# Tuning a minibinder against the KHA domain of rice AKT2

The target is the KHA domain of the potassium channel AKT2 from Oryza sativa subsp. japonica: RVSIYRGHPFVRNRSSEAGKLINLPGTMEEFRIIIEEKLKVDARKTLIMNDEGAEIDSIDVIRDNDKLFIVTEEHMTAVASMDSVSGS

The starting design is a minibinder of 92 residues: NSNAFANGMSSVDFLRAMTRLYPIMLRERKNGSLSAADLREQRRTLRALIRGVARGPDRERLMRELERAGNTARGLRAVRREVFRFIKEALQ

Here is the predicted structure of the unmutated complex.
């Protein structure tokens, strides 16, 4: 079983979401279907990362109880905004 | 929201580039400086972003700014801020 979260592992705005516990499927194709259904995102436009910031592109490297982060373009706007705010 | 970079840079490649920059930005903020390896990585990643997200005169301007920045921390930070402003506008 793994937990999936909508957001970037390093962006703090995810603190209000509990994540979703799922049974890990046998293939990445099946996993992307689950991601779309559970998180309501276009999985073709996502990046799957672990909590250390490493990209996950194979089901075989996912361990039980892993926390997986589903990153979208929306979250990258937040990353881009950090640089302009830090100037204060 | 649509992928504003559909004709230039894939959504996944854009996300990869942004996630490569984020740890560098955090280290710079925490330490006040960056290693030579971080500077090279930041420059490489900014080049890829400019080529993927900007077109025409904007692309040419940002590439000139990147070339002038070399591998200096201050120069690359200035280019990064300009690239991020461009990205924020394109994603709106």
């Amino acid at each position: 079983r793994v937990s999936i979260y909508r957001g970037h592992p390093f962006v703090r705005n995810r603190s209000s979401e509990a994540g979703k516990l799922i049974n890990l499927p046998g293939t990445m194709e099946e996993f992307r279907i689950i991601i779309e259904e559970k998180l309501k995102v276009d999985a073709r436009k996502t990046l799957i990362m672990n909590d250390e910031g490493a990209e996950i592109d194979s089901i075989d490297v996912i361990r039980d109880n892993d926390k997986l982060f589903i990153v979208t373009e929306e979250h990258m706007t937040a990353v881009a905004s950090m640089d302009s705010v830090s100037g204060s | 929201n649509s992928n504003a970079f559909a004709n230039g840079m894939s959504s996944v490649d854009f996300l990869r580039a942004m996630t490569r920059l984020y740890p560098i930005m955090l280290r710079e903020r925490k330490n006040g400086s960056l290693s030579a390896a971080d500077l090279r990585e930041q420059r490489r990643t900014l080049r890829a972003l400019i080529r993927g997200v900007a077109r025409g005169p904007d692309r040419e301007r940002l590439m000139r700014e990147l070339e002038r920045a070399g591998n200096t921390a201050r120069g690359l930070r200035a280019v990064r801020r300009e690239v991020f402003r461009f990205i924020k506008e394109a994603l709106q």

The site combines a helical stretch of the target, from Glu73 to Ser84, with the strand residues Leu47 and Met49 and nearby loops. The binder's first helix lies across a largely hydrophobic surface that includes target Leu47, Met49 and Met76, while its fourth helix meets target Ala80 and Asp83.

All structures and outcomes here are computed rather than measured, with effects on binding judged from models of the complex. Each mutant is made from and compared with the reference, the best design so far, which at first is the starting design.

Mutant 1. Histidine in place of Asn3, in the binder's opening loop, ranks about the same. Neither side chain makes a lasting contact with the target, which probably explains the indifference. The reference keeps Asn3.

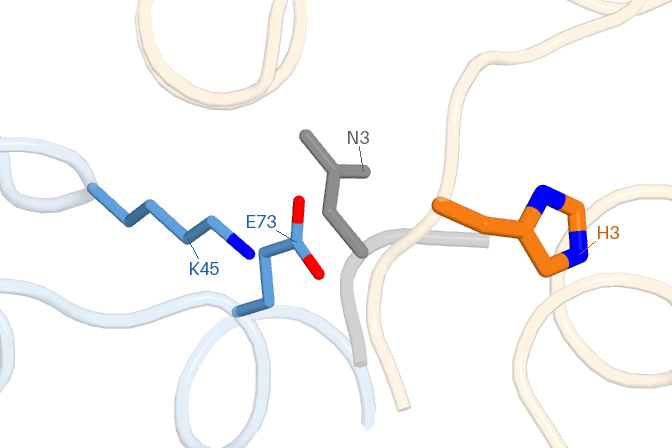
Histidine in place of Asn3, with the old side chain in gray, the new one in orange, and target Lys45 and Glu73 in blue. In every panel, a dashed line is a polar contact in that particular model; the description keeps to bonds found in a majority of the models.

Mutant 2. With tyrosine in place of both Asn3 and Leu15, the design ranks lower. In the reference, Leu15 on the first helix nestles among target Thr46, Leu47, Thr72, Glu73 and Met76. The mutant cannot be placed reliably on the target. A bulky ring with a polar tip may not fit that pocket, though the loop mutation could also contribute.

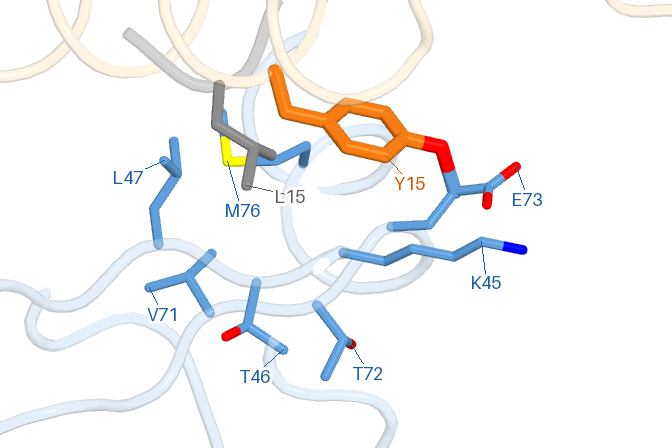
Tyrosine in place of Leu15, with target residues including Leu47, Val71, Glu73 and Met76.

Mutant 3. Methionine in place of Phe84, on the fourth helix, ranks higher and becomes the reference. The ring touched target Ala80 and Asp83, whereas methionine touches only Ala80. Elsewhere, binder Met25 and Leu26 settle against target Met82, and binder Arg81 loses its salt bridge to target Asp83. The gain may come from this wider repacking.

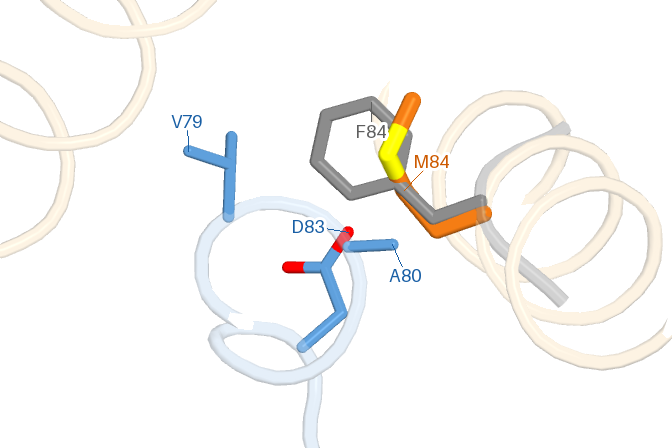
Methionine in place of Phe84, with target Val79, Ala80 and Asp83.

Mutant 4. Asparagine in place of Met84 leaves the ranking essentially unchanged. The small amide keeps the contact with target Ala80 and adds a hydrogen bond to target Asp83, while binder Tyr22 loses touch with target His8 and Phe10. Gains and losses may cancel, and Met84 stays.

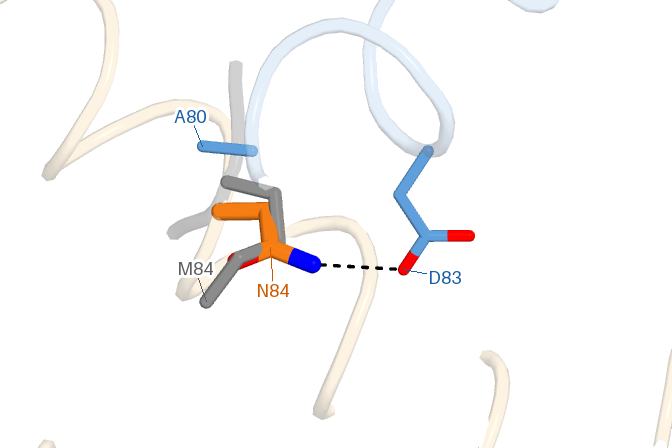
Asparagine in place of Met84, with target Ala80 and Asp83.

Mutant 5. Asparagine in place of Thr19, together with phenylalanine in place of Met84, ranks lower. On the first helix, Asn19 still meets target Met49 and adds a hydrogen bond to target His8, while Phe84 again touches target Ala80 and Asp83. Undoing mutant 3 could account for the drop, so the effect of Asn19 is unclear.

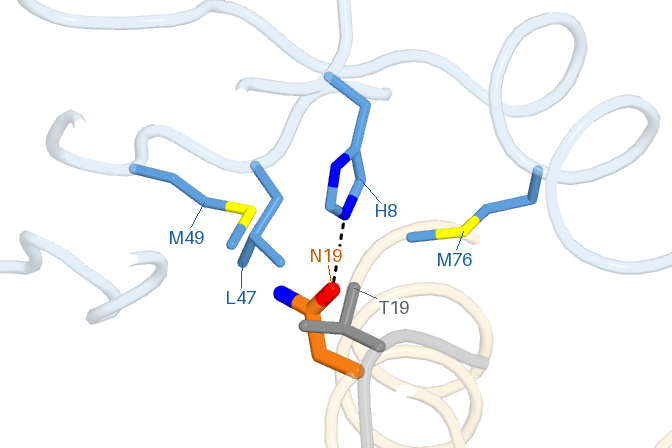
Asparagine in place of Thr19, with target His8, Leu47, Met49 and Met76.

Mutant 6. The design ranks lower with asparagine in place of Arg80, on the fourth helix. Arginine forms a salt bridge with target Asp83, and the shorter, neutral asparagine offers only a hydrogen bond. This suggests that the aspartate prefers a partner with positive charge and a long reach.

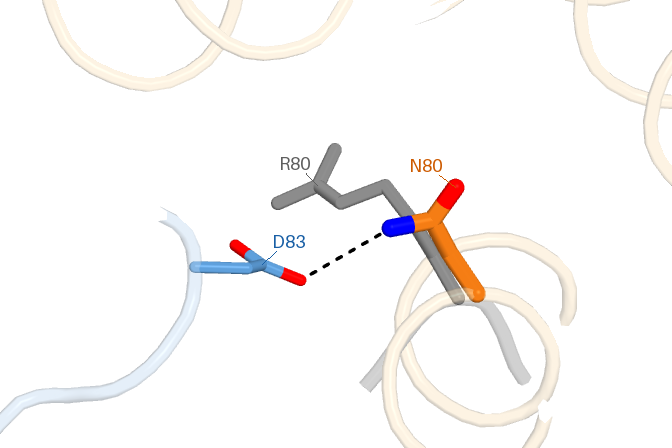
Asparagine in place of Arg80, with target Asp83.

Mutant 7. Valine in place of Arg29 and tyrosine in place of Arg80 rank far lower as a pair. In the reference, Arg29 on the first helix lies against target Met82 and hydrogen bonds to its backbone. Valine's side chain cannot make that bond, and tyrosine cannot replace the salt bridge to target Asp83. Either loss may matter, but the modelled complex is too uncertain to show new contacts.

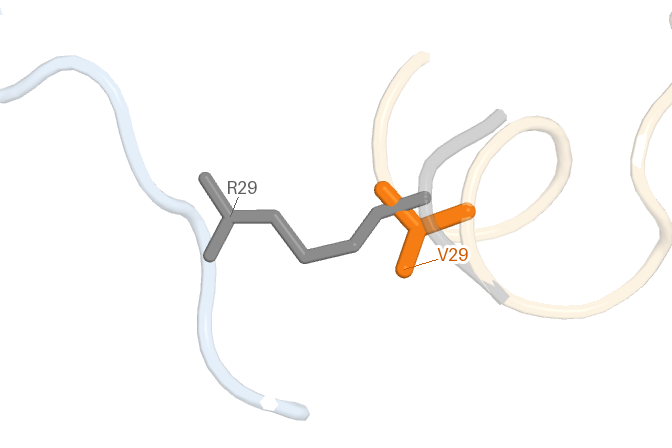
Valine in place of Arg29, with the old binder laid onto the new pose and no target residue near enough to draw.

Mutant 8. Isoleucine in place of Leu15, with asparagine in place of Arg16, ranks lower. Ile15 keeps most of leucine's neighbours, giving up target Glu73. Next to it on the first helix, Asn16 still touches target Leu47 but loses the salt bridge to target Glu55. The missing charge pair is a plausible cause, though neither mutation is tested alone.

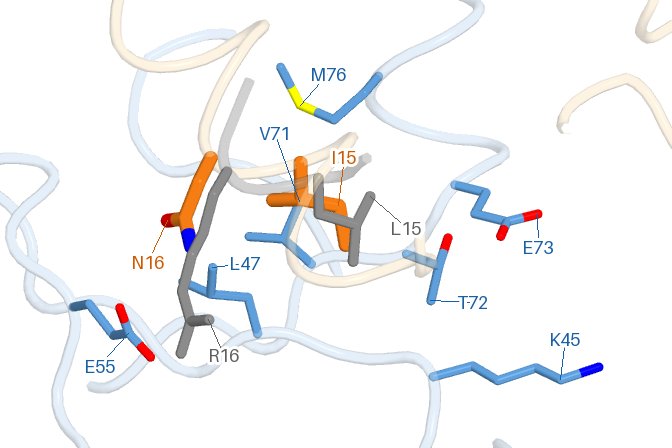
Isoleucine in place of Leu15 and asparagine in place of Arg16, with target residues including Leu47, Glu55, Val71 and Met76.

Mutant 9. On its own, alanine in place of Arg29 ranks lower. Alanine makes no consistent contact, so this position loses both its packing against target Met82 and its hydrogen bond to that residue's backbone. The long arginine appears to help secure this end of the interface, and it stays.

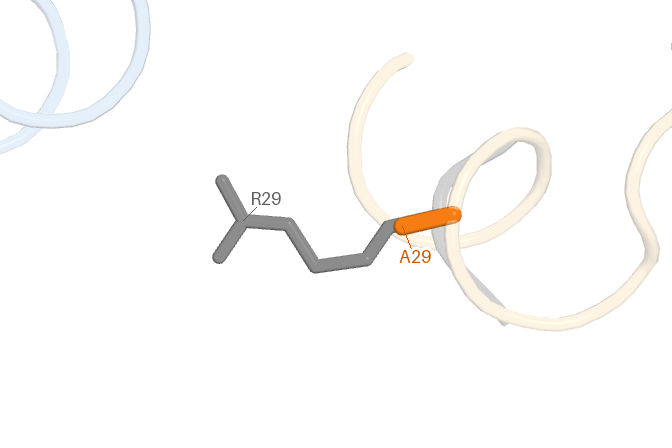
Alanine in place of Arg29, with the old binder overlaid on the new pose and no target residue within drawing range.

Mutant 10. With lysine in place of Arg80 and leucine in place of Ile87, both on the fourth helix, the design ranks far lower. Arg80 paired with target Asp83, while Ile87 only grazed target Ala80. The mutant has no dependable docked arrangement, and the old contacts do not explain so large a fall. Conserving charge and hydrophobicity is evidently not enough here.

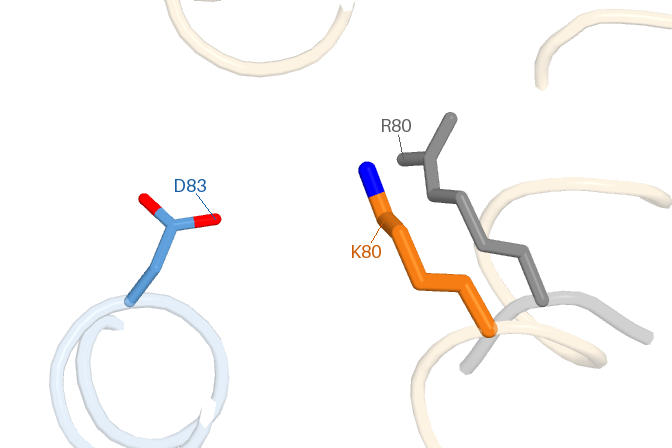
Lysine in place of Arg80, with target Asp83.

Mutant 11. Isoleucine in place of Leu15, now paired with asparagine in place of Met84, ranks higher, and both are carried forward. Ile15 sits against target Leu47, Val71, Thr72 and Met76, and Asn84 hydrogen bonds to target Asp83. Since Asn84 alone made little difference, isoleucine's branched shape seems to help, at least in this pairing. That also casts more suspicion on Asn16 in mutant 8.

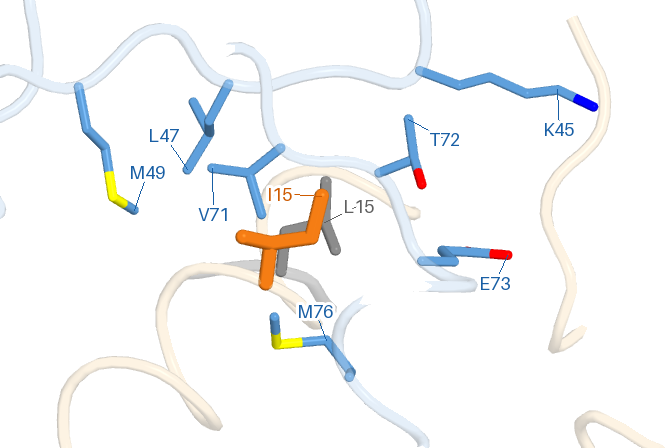
Isoleucine in place of Leu15, with target residues including Leu47, Val71, Thr72 and Met76.

Mutant 12. Lysine in place of Asn3, plus alanine in place of Lys88, ranks lower. On the fourth helix, Lys88 lay along target Ala80 and Ser81 and hydrogen bonded to target Ser84, whereas alanine reaches only Ser81. In the loop, Asn3 merely brushed target Glu73, and Lys3 finds no regular partner. Shortening residue 88 is the likelier cause, though it is not isolated.

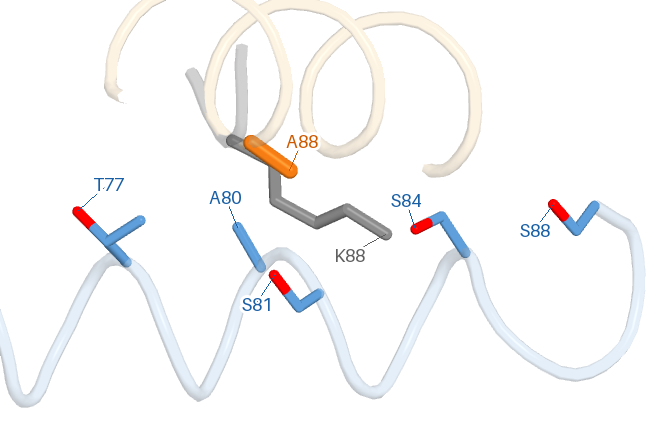
Alanine in place of Lys88, with target residues including Ala80, Ser81 and Ser84.

Mutant 13. Leucine in place of Thr19, plus arginine in place of Lys88, ranks higher and becomes the reference. Leu19 gives up a hydrogen bond to target His8, but still touches that residue and target Met49 and now reaches Met76. Arg88 trades the hydrogen bond with target Ser84 for one to the backbone of target Ala80. Fuller hydrophobic packing, the backbone bond or both could be responsible.

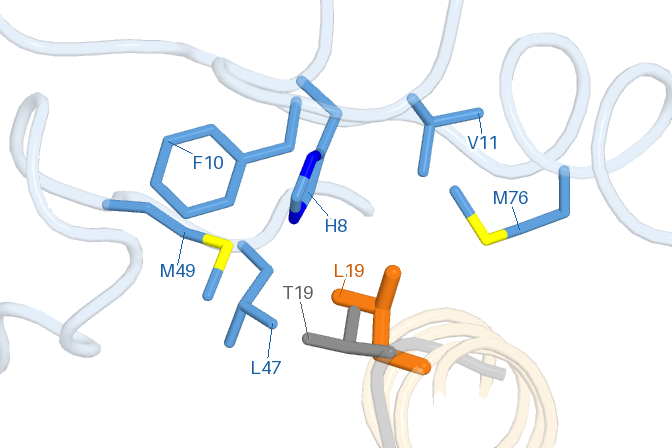
Leucine in place of Thr19, with target residues including His8, Met49 and Met76.

Mutant 14. The design ranks far lower with histidine in place of Arg16 and tryptophan in place of Arg29. These arginines supplied the salt bridge to target Glu55 and the hydrogen bond to the backbone of target Met82. The mutant's placement is too doubtful to read, but the rings probably stand in poorly for flexible, charged side chains. Their separate effects are unknown.

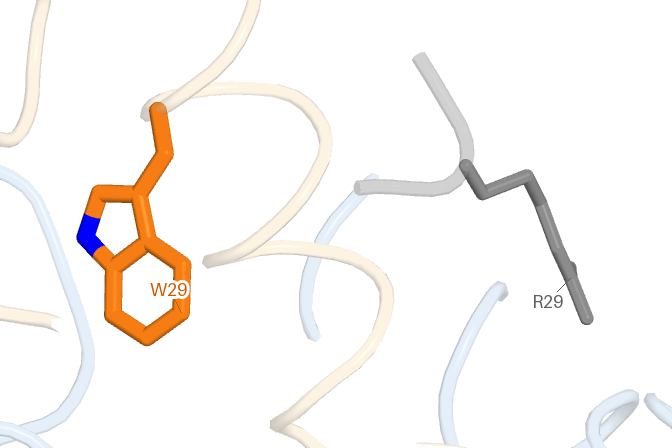
Tryptophan in place of Arg29, with the old binder laid onto the new pose and no target residue close enough to show.

Mutant 15. Phenylalanine in place of Leu19 ranks lower. The ring keeps target Met49 and Met76, loses His8, and gains Pro9, Phe10 and Val71. The contacts alone do not explain the drop. Perhaps the rigid ring fits this space less comfortably than leucine, which stays.

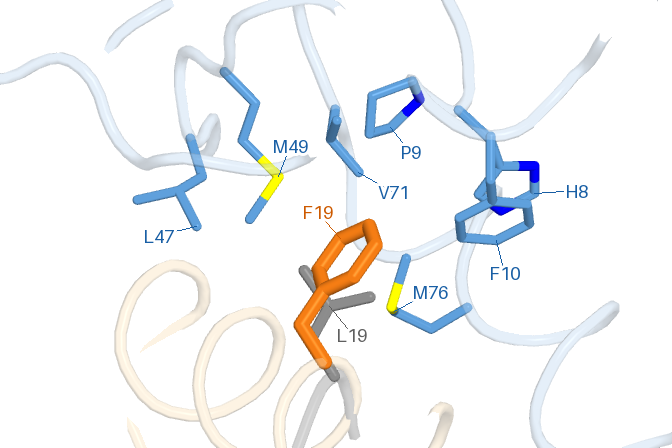
Phenylalanine in place of Leu19, with target residues including His8, Pro9, Phe10, Met49 and Met76.

Mutant 16. Phenylalanine in place of Asn84 ranks about level with the reference, so Asn84 remains. The ring loses the hydrogen bond to target Asp83 but rests against target Val79, Ala80 and Asp83, which may compensate. Phenylalanine ranked below methionine earlier, while asparagine matched methionine, so the preference here may depend on the surrounding sequence.

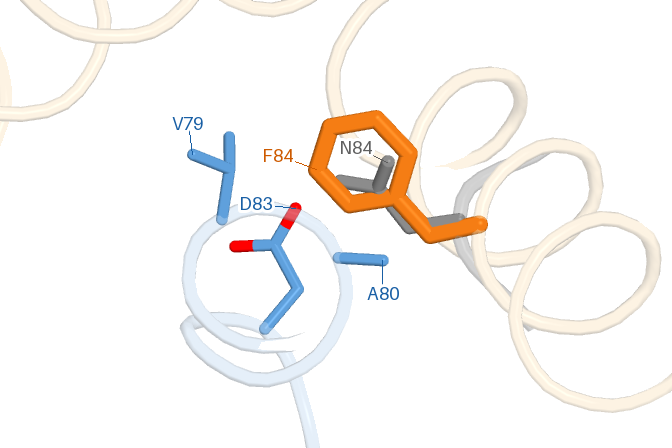
Phenylalanine in place of Asn84, with target Val79, Ala80 and Asp83.

The best design overall is mutant 13: NSNAFANGMSSVDFIRAMLRLYPIMLRERKNGSLSAADLREQRRTLRALIRGVARGPDRERLMRELERAGNTARGLRAVRREVNRFIREALQ

It differs from the start by Ile15, Leu19, Asn84 and Arg88. It ranks far higher than the starting design, and its interface is predicted with confidence.

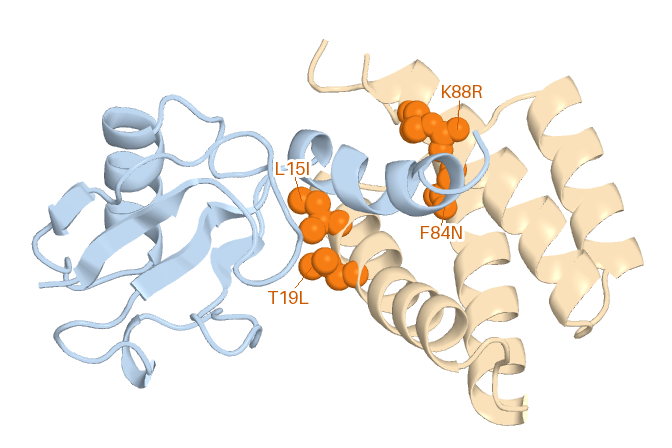
The final complex, with the target in pale blue, the binder in pale orange, and side chains that differ from the start as orange spheres.

For this target, the predictions favor a hydrophobic face on the binder's first helix, with medium-sized aliphatic side chains at positions 15 and 19. Isoleucine at 15 fits against target Leu47, Val71 and Met76, and leucine at 19 against target His8, Met49 and Met76. Binder Phe14, Met18, Tyr22, Met25 and Leu26 extend this face along the target helix to Met82, although none of them is varied here.

Around that core, the predictions favor long, positive side chains: arginine at 16 for target Glu55, at 29 for the backbone of target Met82, at 80 for target Asp83, and at 88 for the backbone of target Ala80. The case is clearest at 29 and 80, where single mutations rank lower. Binder position 84 is more permissive, with small polar and larger hydrophobic residues both reaching target Ala80, and position 3 seems to contribute little. The changes to avoid are shortening or replacing those arginines, and putting an aromatic ring at 19 or, less certainly, at 15.